A binder at this site had to cover hydrophobic side chains while accommodating the charged groups around them. The surface combined a helix bearing glutamates and arginines with nonpolar patches and neighbouring loops and strands, so burying one kind of group risked stranding another. The target was a type II toxin-antitoxin system RelE/ParE family toxin from Sphingomonas, possibly a single domain of it, and the binder was a 126-residue nanobody.

Target sequence: MGASGGDQAALAGRTRPVKVRWSARATADVQRLWLFAADRDIGLAERLEDELRQRAELLAAFPNMGRRISDNGHREISLVNLQCILRYRLADDVILIIRVHHARENRETP

Starting nanobody: DVQLVESGGGLVQAGGSLRVSCAASGRTSSIFAMGWFRQAPGKEREFVAAIRWSNGSTYYADSVKGRFTISRDSAKNTVYLQMNSLKPEDTAVYYCAAKTARYIGGELVIGGDGYWGQGTQVTVSS

All structures and binding outcomes here were computed by a structure prediction model, and none was measured. Numbering runs sequentially along each chain rather than by an antibody scheme. Every replacement was made in the binder, and each variant was built on and compared with the incumbent, the best design up to that point.

K99L replaced a CDR3 lysine that lay against target A61 and F62. Predicted affinity fell sharply, and the variant could not be placed reliably on the target. Although both partners were nonpolar, branched leucine probably could not reproduce lysine's flexible reach or its polar tip.

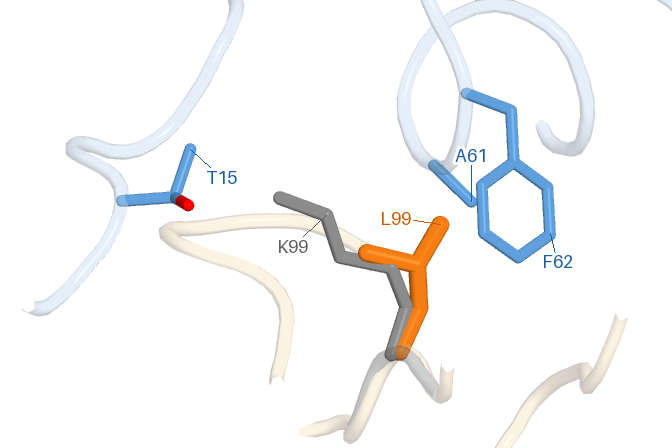
K99L laid onto the incumbent's pose near target T15, A61 and F62, with the old side chain gray, the new one orange and target residues blue. Here and below, any dashes link polar atoms that lie close in one sampled model; a bond that most other predictions lack is treated as absent in the text.

G114R put arginine in place of a CDR3 glycine that only grazed target G13. The predicted effect was strongly negative, leaving no trustworthy binding geometry. The loop may have needed glycine's flexibility, or the added positive charge may have been unwelcome near the target's arginines.

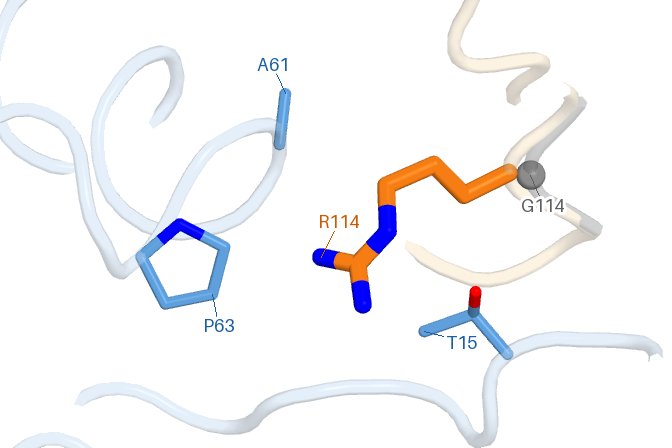
G114R overlaid on the incumbent's pose, with target T15, A61 and P63.

G35W+Y59S changed a CDR1 glycine at the edge of target F62 and a CDR2 tyrosine that hydrogen-bonded to target R55 and rested against R55, L58 and M65. This variant was predicted to bind far more weakly, and its placement was uncertain. Either crowding by tryptophan or loss of the tyrosine's broad contact could have been responsible.

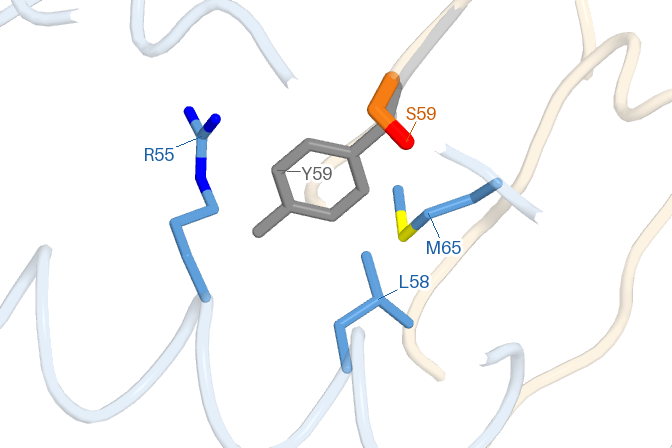
Y59S superimposed on the incumbent's pose, with target R55, L58 and M65.

N55H exchanged a CDR2 asparagine that brushed target Q54. Predicted affinity was essentially unchanged, and the starting design remained the incumbent. Histidine made fuller contact with Q54, and binder A50 reached target L58, but these additions brought no evident advantage.

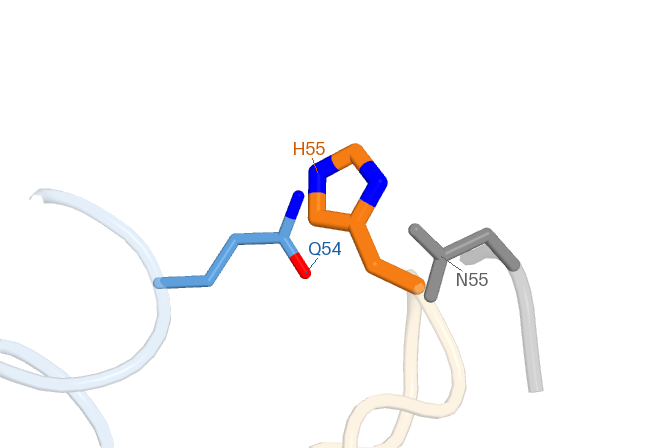
N55H beside target Q54.

F32L+G111P altered the CDR1 phenylalanine lying on target E57 and A61, along with a CDR3 glycine that skimmed target T15, R16 and P17. Predicted affinity was lower, with no dependable model of the complex. Leucine removed a flat aromatic face and proline restricted the backbone, and their effects could not be separated.

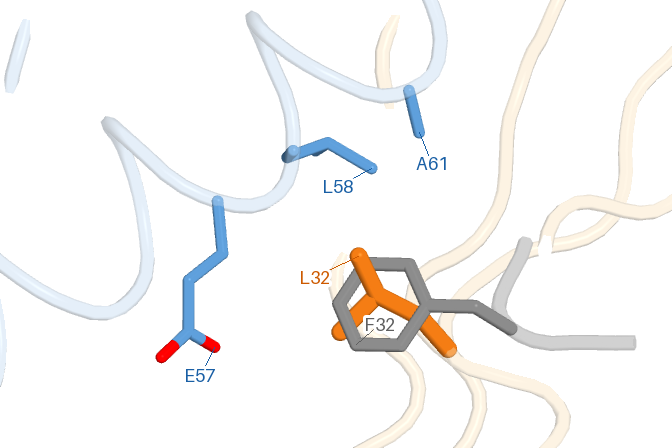
F32L with target E57, L58 and A61.

G35D introduced an acid at the CDR1 glycine bordering target F62. The predicted effect was large and negative, and no convincing arrangement emerged. Aspartate probably crowded the space beside that ring while burying a charge in nonpolar surroundings.

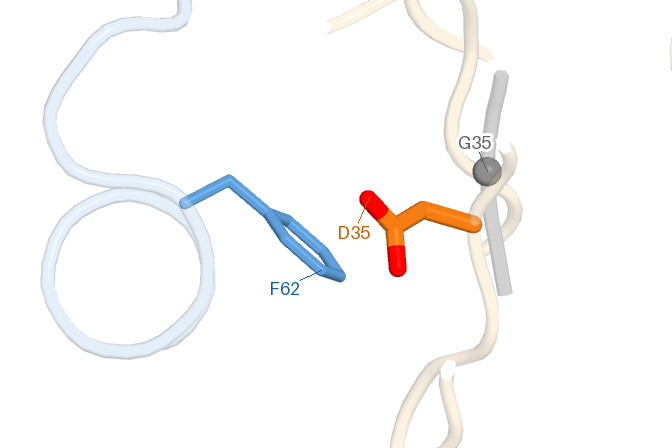
G35D next to target F62.

R52L+A97S replaced the CDR2 arginine that lay along target Q54 and formed a salt bridge with target E57, plus a CDR3 alanine in marginal contact with target F62. Predicted affinity dropped steeply, and the binding mode became uncertain. Losing the charge pair was a plausible cause, although serine's added polarity near F62 may also have contributed.

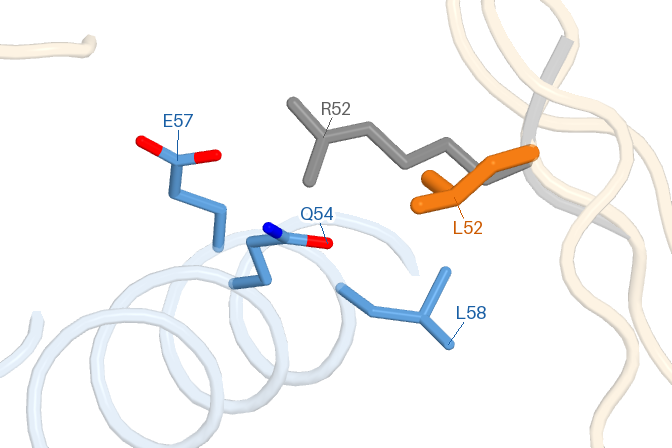
R52L laid onto the incumbent's pose, with target Q54, E57 and L58.

F32Y+N55D added a hydroxyl to the ring resting on target E57 and A61, and a negative charge at the position that brushed target Q54. The pair was predicted to bind much more weakly and had no reliable placement. The hydroxyl may have lacked room, or aspartate may have been repelled by the helix's glutamates.

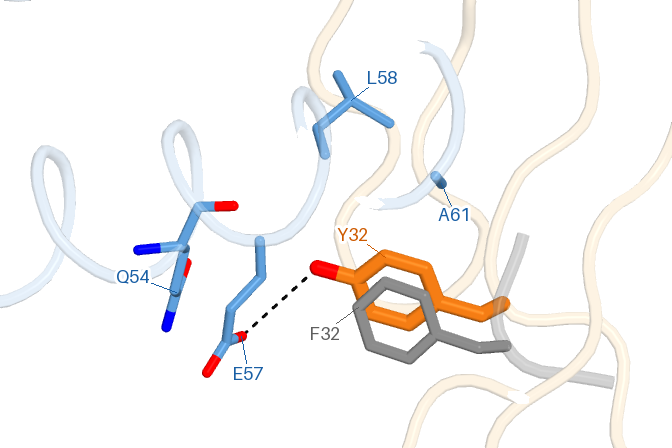
F32Y among target Q54, E57, L58 and A61.

F32I changed only the CDR1 phenylalanine that covered target E57 and A61. Predicted affinity was far lower, and the model did not settle on a credible complex. Since isoleucine is also hydrophobic, the result suggested that the ring's shape mattered, either against the helix or in supporting the binder's own loops.

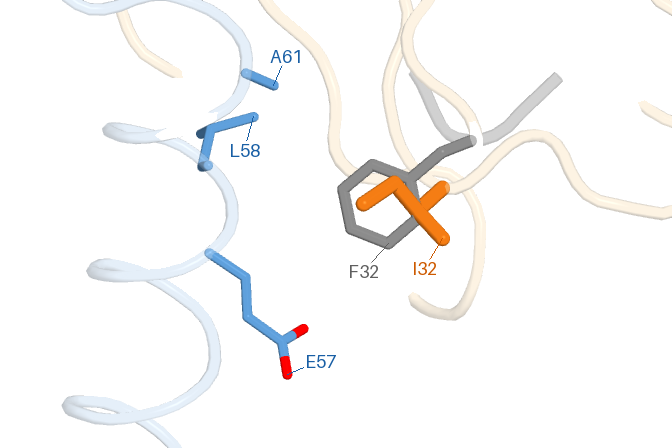
F32I with target E57, L58 and A61.

A33M lengthened a CDR1 alanine that sat against target F62. The predicted effect was again strongly negative, with the docking left unresolved. Methionine matched the nonpolar character of the patch but was probably too large for the available space.

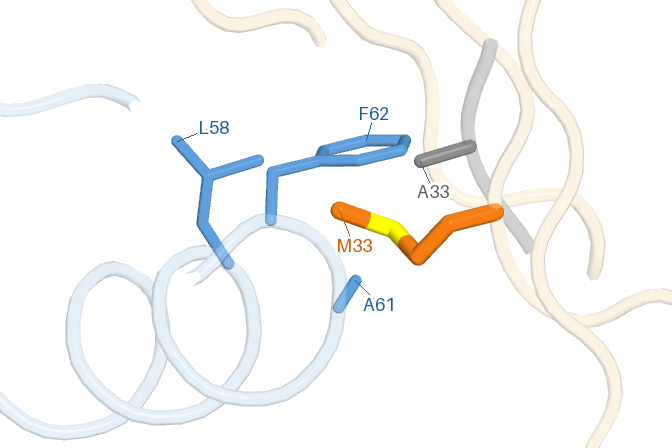
A33M near target L58, A61 and F62.

S57F substituted phenylalanine for a CDR2 serine that had no consistent contact with the target. Predicted affinity rose markedly, and this variant became the incumbent. The ring lay against target E51, Q54 and R55, whose long side chains offer nonpolar surface beneath their polar ends. The binder also shifted: its Y59 gained a hydrogen bond to the backbone of target S78, and its E107 a salt bridge with target R21. The benefit probably came from both the newly covered surface and the repositioning.

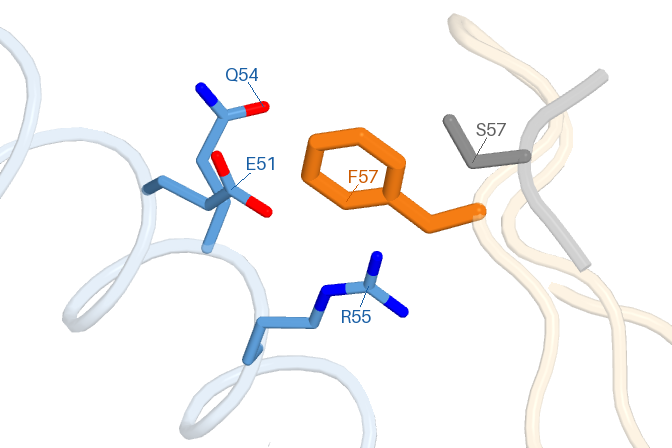
S57F with target E51, Q54 and R55.

T58S+G111N changed a CDR2 threonine whose backbone hydrogen-bonded to target R55, and the CDR3 glycine that now lightly contacted target R16 and P17. The variant was predicted to bind more tightly, and both replacements were carried forward with S57F. Serine kept the backbone bond, while asparagine settled against target T15. Binder G112 gained a backbone-to-backbone hydrogen bond with target R16, and binder R52 a hydrogen bond to target Q54. Better seating of CDR3 was a plausible explanation, but neither replacement was tested alone.

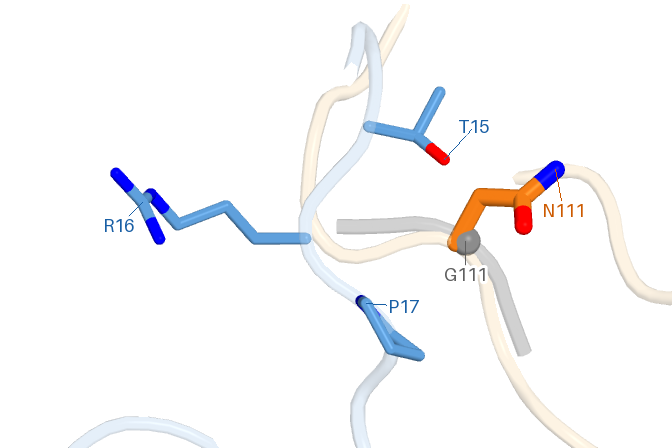
G111N alongside target T15, R16 and P17.

I110E replaced a CDR3 isoleucine whose side chain touched target A60 and A61 and whose backbone paired with that of target V18. Predicted affinity fell a long way, and no reliable complex was obtained. Glutamate could in principle have kept the backbone bond, so the likelier problem was a charge placed against the alanines and close to target E57.

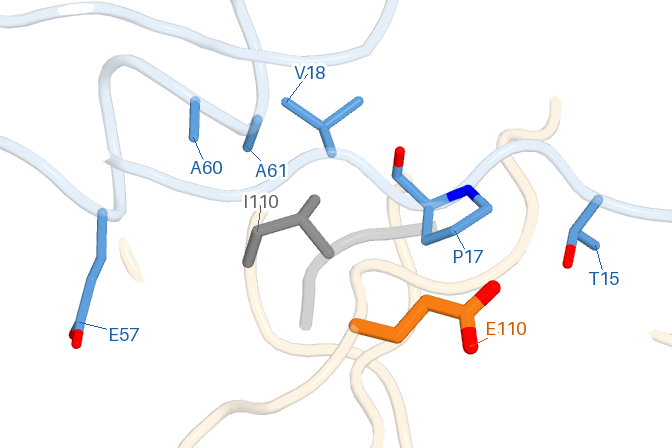
I110E overlaid on the incumbent's pose, with target T15, P17, V18, E57, A60 and A61.

A101G removed the methyl group from a CDR3 residue with no persistent target contact. The predicted effect was positive, and the replacement joined the incumbent. Glycine made no steady contact either, but binder Y103 gained a hydrogen bond to target E57 and binder A50 met target L58. Meanwhile, binder R52 lost its hydrogen bond to target Q54, and binder I110 lost contact with target A61. The effect appeared indirect, perhaps a freer backbone letting the loop resettle.

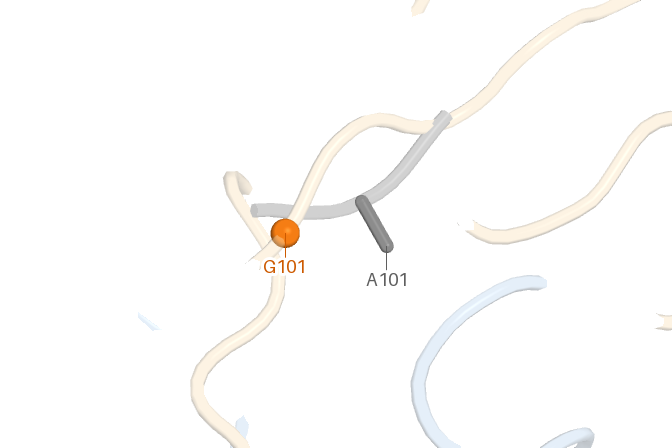
A101G, with no target residue close enough to be drawn.

G35P+L108D altered the CDR1 glycine fringing target F62 and a CDR3 leucine that leaned on target E57. Predicted affinity was much lower, and the binder's position was undetermined. Proline may have distorted or crowded its surroundings, while aspartate would have set one acid against another; either could have sufficed.

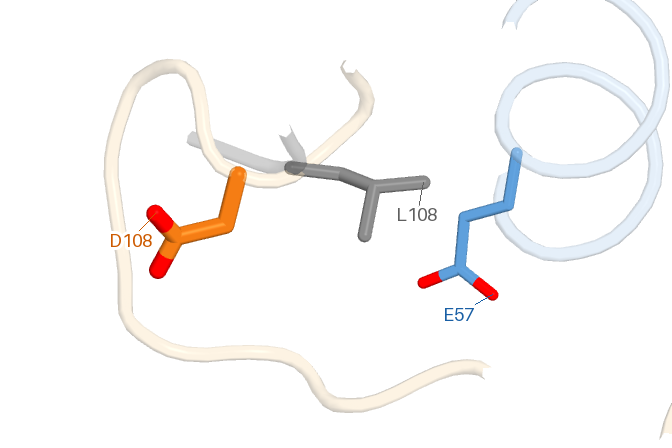
L108D beside target E57.

F32Y+Y103I changed two aromatic residues lying against target E57, of which the CDR3 tyrosine also hydrogen-bonded to it. This combination was predicted to bind far more weakly, without a believable docked structure. Isoleucine could not supply that hydrogen bond. F32Y had now appeared in two unfavorable pairs, which made it suspect without isolating its effect.

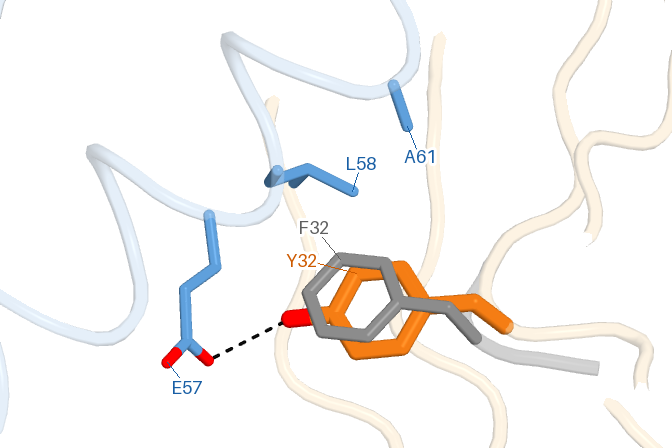
F32Y with target E57, L58 and A61.

V109I slightly enlarged a CDR3 valine resting on target P17 and K19. The predicted effect was neutral, so the incumbent stayed. Isoleucine touched the same residues, suggesting that there was room for the extra carbon but little to gain from it.

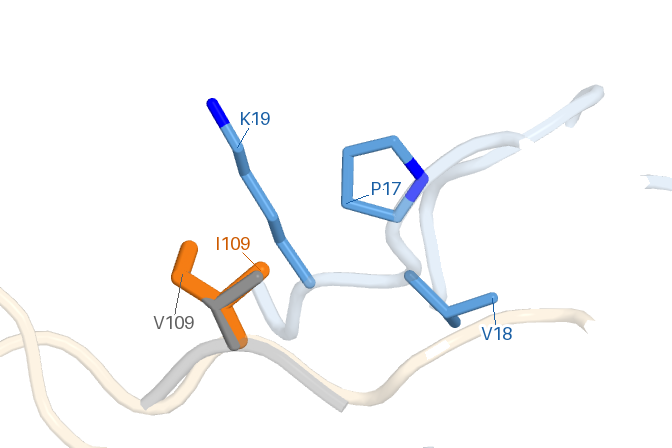
V109I with target P17, V18 and K19.

The best design overall carried S57F+T58S+A101G+G111N. Its predicted affinity was far higher than that of the starting nanobody, and its interface was modelled with confidence.

Final nanobody: DVQLVESGGGLVQAGGSLRVSCAASGRTSSIFAMGWFRQAPGKEREFVAAIRWSNGFSYYADSVKGRFTISRDSAKNTVYLQMNSLKPEDTAVYYCAAKTGRYIGGELVINGDGYWGQGTQVTVSS

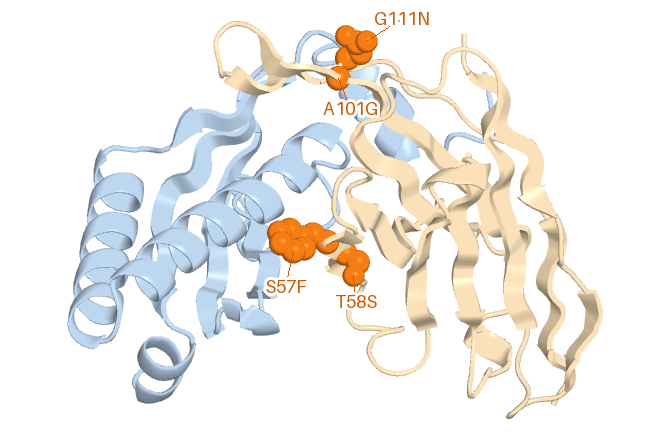
The whole final complex, with the target pale blue, the binder pale orange and side chains that differ from the start shown as orange spheres.

The predictions favored a binder that covered the target helix with aromatic and aliphatic groups while giving its polar ends partners. The clearest gain came from phenylalanine at binder position 57, against target E51, Q54 and R55. Target E57 was enclosed by binder F32, Y103 and L108, with a salt bridge from R52 and a hydrogen bond from Y103. Around target L58, F62 and M65, the favored arrangement used binder F37, F47, A50, Y59 and K99, with Y59 bonding to the backbone of target S78 and K99 to that of target A61. CDR3 held the neighbouring strand and loop through hydrophobic V109 and I110, the backbone bond from I110 to target V18, and a salt bridge from D113 to target R16.

The predictions also favored keeping binder positions 33 and 35 small, retaining glycine at 114 and using it at 101, and taking S58 and N111 as a pair. Histidine at 55 and isoleucine at 109 were tolerated without benefit. They argued against isoleucine in place of F32, leucine in place of K99, added bulk beside target F62, and an acid at 35 or 110. The case for preserving binder R52, Y59, Y103 and L108 was less certain, resting on their modelled contacts and on variants with paired replacements.